# Substitutions in a minibinder against YlbN

The surface this binder covers on YlbN, an uncharacterized protein from *Bacillus subtilis*, has three parts: a run of acidic loop residues, a leucine-bearing helix that leads into a polar loop, and another helical stretch where leucines lie beside a glutamate. The 67-residue binder meets them with two helices.

Target sequence: MKWTIYQLHQMPKQSFEFDETVELNELTKLNSDIRRISPVRVKGRADIKSKQVSFDFTISGEMLLPCSRTLVDVPYPFEISTKELFIFHHTDDIEDDDVHIVEDDTIDITPIVKEEILLEIPMQIFCESEQEKGAAPQEGKDWQVISEEDKKNQVDPRLAALEKLLKQDDES

Starting binder: GEILKEIYKELVIIGKMLKEITDILVEILEKTEDPYSRRMLQKMILMSMRMKQSAKYMKQFIREITQ

Computed backbone of the complex, before any changes:
Amino acid sequence: MKWTIYQLHQMPKQSFEFDETVELNELTKLNSDIRRISPVRVKGRADIKSKQVSFDFTISGEMLLPCSRTLVDVPYPFEISTKELFIFHHTDDIEDDDVHIVEDDTIDITPIVKEEILLEIPMQIFCESEQEKGAAPQEGKDWQVISEEDKKNQVDPRLAALEKLLKQDDES
Amino acid sequence: GEILKEIYKELVIIGKMLKEITDILVEILEKTEDPYSRRMLQKMILMSMRMKQSAKYMKQFIREITQ
């Protein structure tokens, strides 16, 4: 997903929306835990200024990842939101490392999309153990890992409210 | 009282070092064929990327509490 600075400055409203699907199968070479990845949808908006362009977009798709315990491949859907800033001309010597400097008159968000997907891979993927398969087969219900760092909601519903209180976001 | 500003500056340096580490590890991965070695490199790349992301979140937090 590339744009030249010339294309961006020709945009009539100094902004545009985009909704693209890209194939990122090369991610399996960067991390072999990604057994398969669906086409990836990148949807968002760019706001264009004379010295910078800001992007606000979502990245959605599905990876096939091995369960940490059984190595059975399970689907892992993802939706990632990110905001990225590109600066056309470097005017400050002490730049923040999370700002992108445009060096060749082209902006490409594809590398950012790849990085965000790799970072979305959970450290552990939980799936149902063989010891819990005494009931009738329940594909989907037993393998729907909406994973998030490990354990998310194997909790009794009566305890969900308590867990929400304990999980207050404290990313200090 | 600018301890937070100094911490922010150190986080920027750490982020740049981790990006350089990640780039080096990817280059080595591209030249590596042994499956065991490739697996270890992939783990190191992800760890380096996660540390950089953590530094980014700490910088964002500092910006929010000092604005």
């Amino acid at each position: 997903m590339k744009w030249t600075i010339y294309q961006l400055h020709q945009m009539p409203k100094q902004s545009f929306e985009f909704d693209e699907t890209v194939e990122l199968n090369e991610l399996t070479k960067l991390n072999s835990d990604i057994r398969r990845i669906s086409p990836v949808r990148v949807k968002g908006r760019a706001d264009i200024k004379s010295k910078q362009v800001s992007f606000d977009f979502t990245i959605s798709g599905e990876m096939l990842l091995p369960c940490s315990r059984t190595l059975v491949d399970v689907p892992y859907p993802f939706e990632i939101s990110t905001k990225e800033l590109f600066i056309f001309h470097h005017t400050d010597d002490i730049e923040d490392d999370d700002v992108h400097i445009v060096e060749d008159d082209t902006i490409d968000i594809t590398p950012i999309v790849k990085e965000e997907i790799l970072l979305e891979i959970p450290m552990q993927i939980f799936c149902e153990s063989e010891q819990e398969k005494g009931a009738a087969p329940q594909e989907g219900k037993d393998w729907q890992v909406i994973s998030e760092e490990d354990k998310k909601n194997q909790v009794d519903p009566r305890l969900a409210a308590l867990e929400k209180l304990l999980k207050q976001d404290d990313e200090s | 009282g600018e301890i937070l500003k100094e911490i922010y500056k150190e986080l920027v340096i750490i982020g740049k070092m981790l990006k350089e580490i990640t780039d080096i590890l990817v280059e080595i991965l591209e030249k590596t064929e042994d499956p065991y070695s490739r697996r270890m490199l992939q783990k190191m790349i992800l760890m380096s990327m996660r540390m950089k992301q953590s530094a980014k979140y700490m910088k964002q937090f500092i910006r929010e509490i000092t604005q």

Every structure and binding outcome here comes from computation, and none from measurement. Each round applies substitutions to the parent, meaning the best design so far.

## Y8H, Q42A and Q53Y

Do Y8H, Q42A and Q53Y make this a better binder? No, a far worse one by prediction, so the parent stays.

In the parent, Tyr8 on helix 1 hydrogen-bonds to target Asp96. On helix 2, Gln42 hydrogen-bonds to target Lys29 and Ser32, and Gln53 rests against target Leu119. The variant cannot be placed reliably, so its contacts are unknown. Alanine cannot supply glutamine's side-chain hydrogen bonds, but no substitution can be blamed individually.

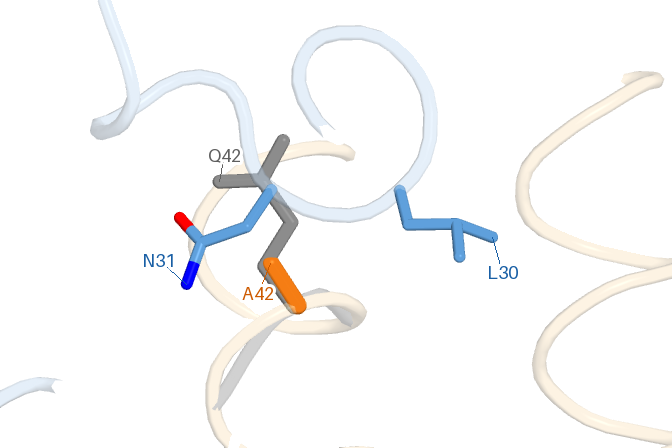
Q42A near target Leu30 and Asn31, with the old binder overlaid on the new pose, the old side chain gray, the new one orange and target residues blue. Dashes in these pictures mark polar contacts in a single prediction; the text counts only contacts that most of the models share.

## R38V

What is the binding outcome of R38V? Predicted binding improves, and this becomes the parent.

Arg38, on binder helix 2, hydrogen-bonds to the backbone of target Lys29, whereas valine makes no lasting contact. The contacts do not explain the gain, though they suggest that this hydrogen bond is dispensable.

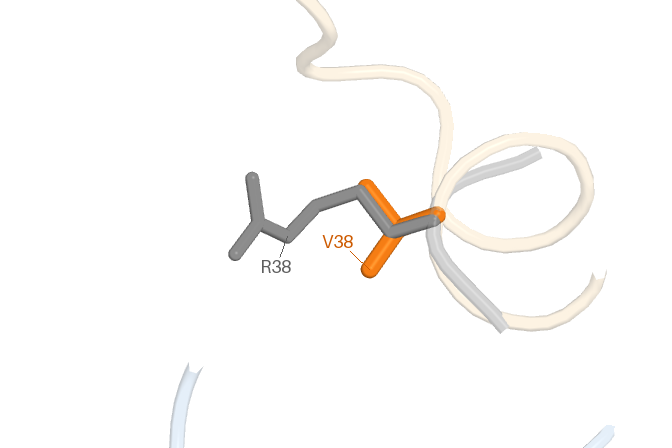
R38V, with the old binder overlaid on the new pose and no target residue near enough to draw.

## K9F, V26A and M40V

Do K9F, V26A and M40V damage binding? They do; modelled binding suffers greatly, and they are discarded.

Binder Val26, on helix 1, lies against target Leu30, a contact the smaller alanine loses. Position 9 has no steady partner before or after, and position 40 goes from none to grazing target Leu162. Lost hydrophobic packing may contribute, but the whole pose also changes and the cause is not isolated.

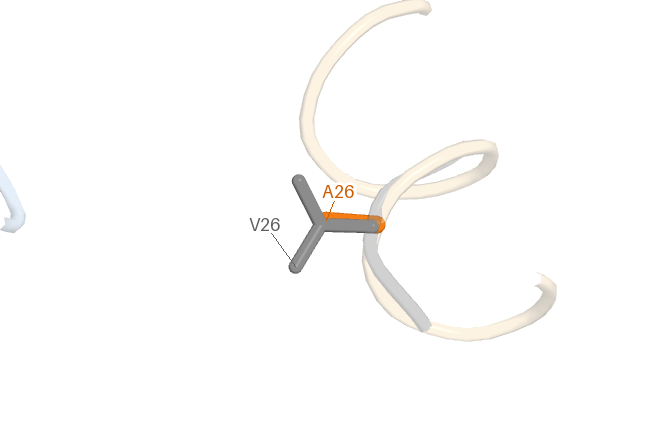
V26A, with the old binder superimposed on the new pose and no target residue within drawing range.

## G15R, E20A and K43Q

Do G15R, E20A and K43Q make this a weaker binder? No, it is predicted to be stronger, and all three are carried forward.

Gly15, on binder helix 1, only brushes target Asp97. Arginine lies against that aspartate and forms a salt bridge, a natural match for an acidic loop. Position 20 stays out of contact, Gln43 newly grazes target Asp33, and binder Lys56 leaves target Asp98. The salt bridge is a plausible contributor, although the gain belongs to the set.

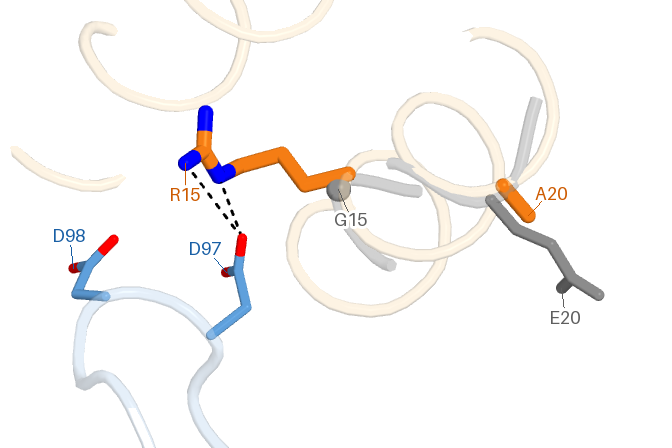
G15R and E20A, shown with target Asp97 and Asp98.

## M49L and Q53R

Does the binder bind better with M49L and Q53R? Yes, better in the prediction, and both join the parent.

On binder helix 2, Leu49 sits against target Glu115, Leu118 and Leu119, just as methionine does. Arg53 keeps glutamine's contact with target Leu119 and adds a hydrogen bond to its backbone. Arginine may suit this spot because its long stem can lie on leucine while its tip reaches a carbonyl.

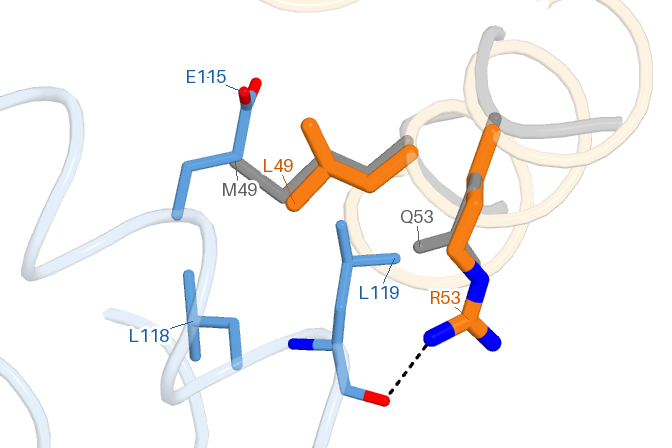
M49L and Q53R beside target Glu115, Leu118 and Leu119.

## R15G and R63K

After R15G and R63K, how well does this binder bind? Probably about as well as before, the prediction says, so the parent stays.

Binder Arg15 and Arg63, the latter near the end of helix 2, give up their salt bridges to target Asp97 and Asp98 for glancing contacts with the loop. Binder Lys16 also leaves Asp97. Meanwhile, binder Val12 and Ile13 settle against target Ile94, and binder Leu46 against target Leu118. This added packing may offset the lost charge pairs.

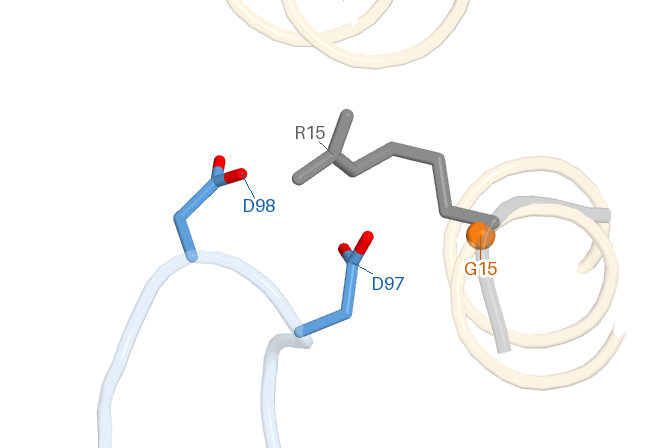
R15G beside target Asp97 and Asp98.

## V12K, R53F and K59H

Do V12K, R53F and K59H make this a better binder? No, the computed result is far worse, and none is kept.

Binder Lys59 forms salt bridges with target Asp96, Asp97 and Asp98. Histidine, usually uncharged, offers only packing and backbone hydrogen bonds to that loop. Phe53 still touches target Leu119 but cannot hydrogen-bond to it. Lys12 trades valine's contact with target Asp96 for hydrogen bonds to Ile94 and Asp97, and binder Tyr8 shifts toward target Glu95. Losing the charge at 59 is a likely cost, though it is not tested alone.

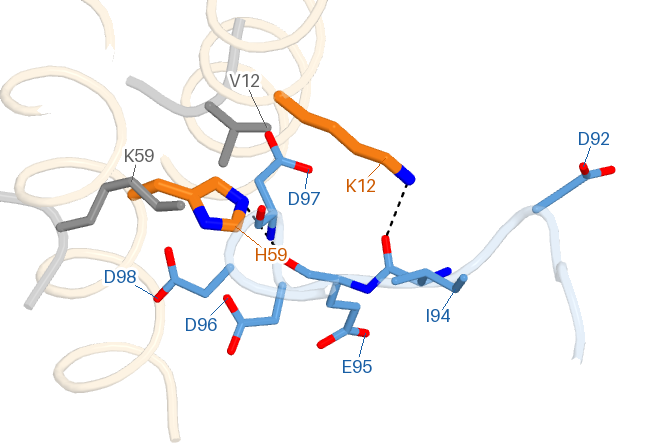
K59H and V12K with target Asp92, Ile94, Glu95, Asp96, Asp97 and Asp98.

## K9E and R15G

What do K9E and R15G do to binding? Predicted binding is impaired, and the parent stands.

Gly15 again forfeits the salt bridge to target Asp97. Binder Arg63 loses its bridge to target Asp98, and binder Tyr8 its packing on target Asp96, while binder Arg53 and Ser54 pick up contacts at the target's C-terminal end. Neither residue at position 9 holds a target contact, but both substitutions reduce positive charge, which may weaken attraction to the acidic loop.

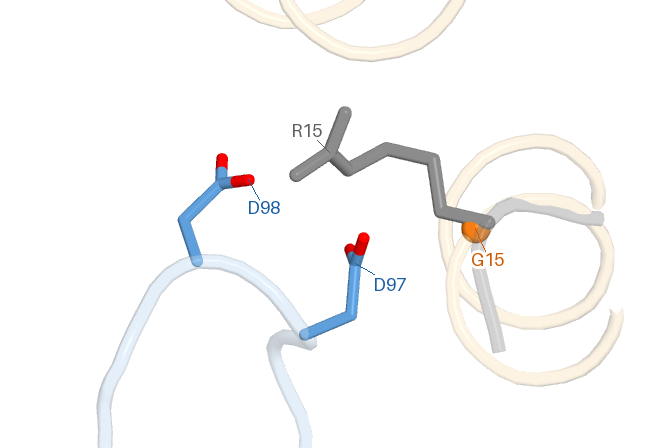
R15G with target Asp97 and Asp98.

## R63K

Does R63K damage binding? It doesn't; predicted binding is stable, and the parent is retained.

Binder Arg63 pairs with target Asp98, while lysine pairs with target Asp96, and binder Arg15 gains a bridge to Asp98. The neighbouring carboxylates seem to let positive side chains exchange partners at little cost.

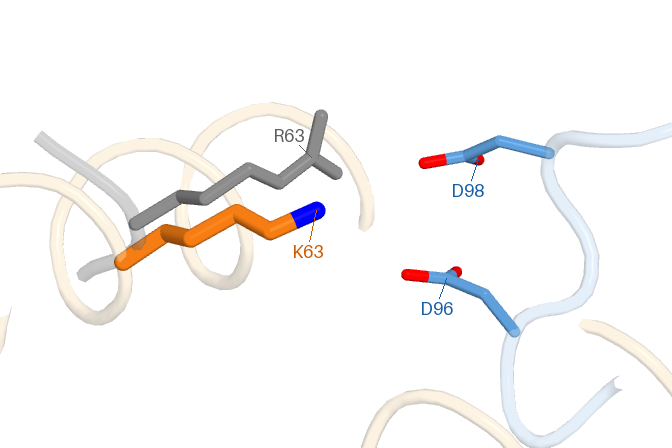
R63K beside target Asp96 and Asp98.

## V26I, L49M and R63K

Do V26I, L49M and R63K make this a weaker binder? No, modelled binding is essentially unchanged, and they are not adopted.

Binder Ile26 covers target Leu30 as valine does, and Met49 keeps leucine's partners. Lys63 holds no steady contact in place of arginine's salt bridge. Binder Leu46 and Arg50 gain packing on target Leu118 and Met123, while binder Val12 leaves target Asp96. Positions 26 and 49 appear to accept similar hydrophobic side chains.

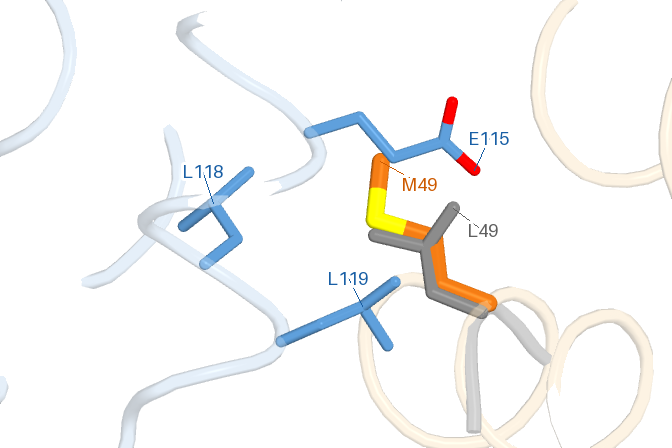
L49M against target Glu115, Leu118 and Leu119.

## R15N

Does the binder bind better with R15N? No, it is expected to bind worse, so arginine stays.

Binder Asn15 still touches target Asp97, but a hydrogen bond replaces the salt bridge. Binder Lys16 loses Asp97 as binder Lys56 regains target Asp98. This lone substitution suggests that charge at 15 helps. It is not indispensable, since glycine is tolerated alongside R63K, where extra packing appears.

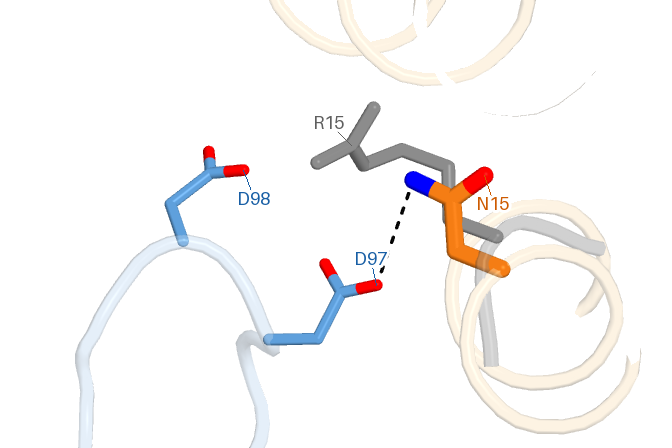
R15N beside target Asp97 and Asp98.

## R53Q and R63K

After R53Q and R63K, how well does this binder bind? By prediction, probably about as well as the parent, which is kept.

Binder Gln53 stays against target Leu119 without arginine's backbone hydrogen bond, and Lys63 merely skims the acidic loop. New contacts from binder Gly1 and Ile3 to the target's C-terminal region may compensate. Both M49L and Q53R have now been reversed, in separate combinations, without clear cost, so neither can claim their joint gain.

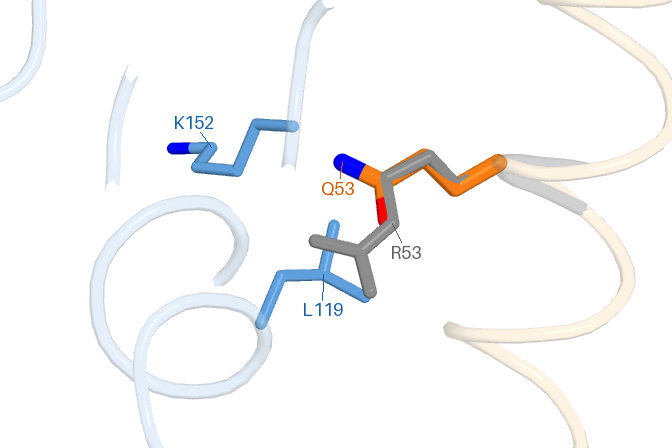
R53Q with target Leu119 and Lys152, the old binder overlaid on the new pose.

## L29E

Does L29E make this a better binder? No, a far worse one in the prediction, and it is rejected.

Leu29, on binder helix 1, nestles against target Leu30, whereas glutamate only grazes target Lys29. Binder Val26 also loses Leu30, binder Gln42 loses its packing on target Ser32, and binder Arg63 loses its salt bridge. A carboxylate is costly to strip of water beside leucine, which probably disrupts this hydrophobic patch.

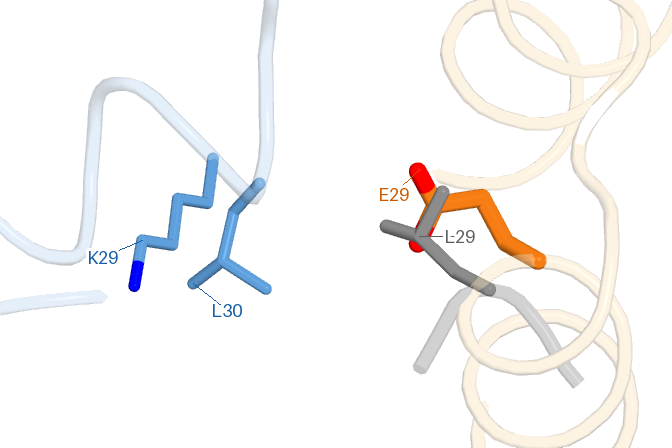
L29E beside target Lys29 and Leu30.

## Q42E

What is the binding outcome of Q42E? Computed binding is slightly impaired, so glutamine stays.

Binder Glu42 keeps the packing on target Leu30, Asn31 and Ser32 and the hydrogen bonds to Ser32, but loses the bond to the backbone of target Lys29. The likely reason is that glutamine's amide can donate to a carbonyl and a carboxylate cannot. Elsewhere, binder Arg15 and Arg50 gain salt bridges, while binder Arg53 approaches the like charge of target Lys152.

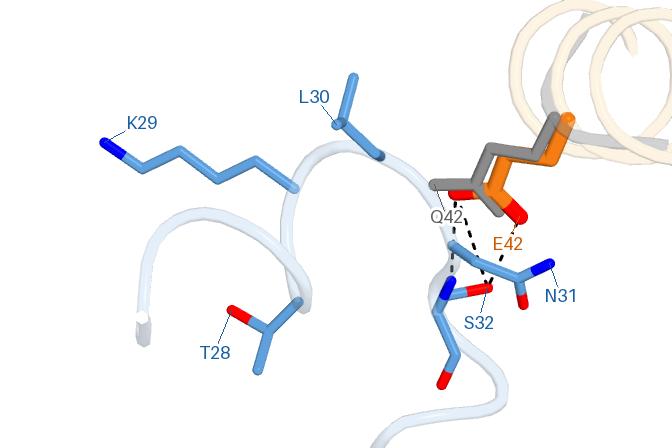
Q42E with target Thr28, Lys29, Leu30, Asn31 and Ser32.

## The resulting design

The best design overall carries G15R, E20A, R38V, K43Q, M49L and Q53R. It is predicted to bind far better than the starting binder, with a confidently modelled interface.

Final binder: GEILKEIYKELVIIRKMLKAITDILVEILEKTEDPYSVRMLQQMILMSLRMKRSAKYMKQFIREITQ

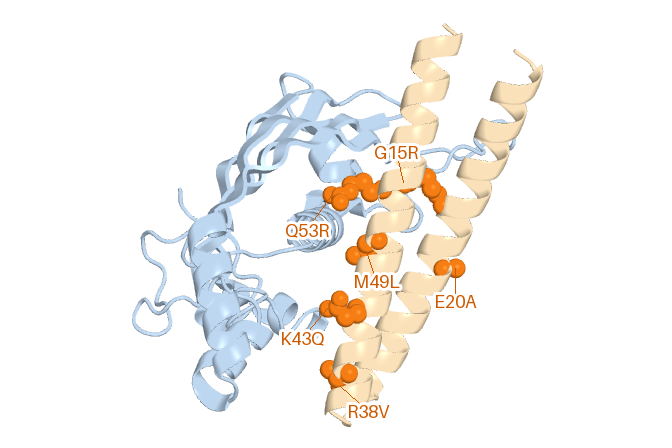
The final complex, with the target pale blue, the binder pale orange and side chains that differ from the start as orange spheres.

## What YlbN wants from a binder

At target Leu30, the predictions favor hydrophobic cover: leucine at binder position 29, supported by valine or isoleucine at 26. Nearby, they slightly prefer glutamine to glutamate at binder 42, and prefer valine to arginine at 38.

Facing target Asp96 to Asp98, they favor positive charge: arginine at binder 15 and probably lysine at 59, with either at 63. Binder Tyr8 and Val12 also touch this loop, though neither is tested alone. Around target Leu118 and Leu119, leucine or methionine serves at binder 49, and arginine or glutamine at 53.

The clearest thing to avoid is glutamate at binder 29, followed by uncompensated loss of positive charge opposite the acidic loop. Aromatic residues at binder 53 appear only in combinations predicted to be far worse, which warrants caution without proving them the cause.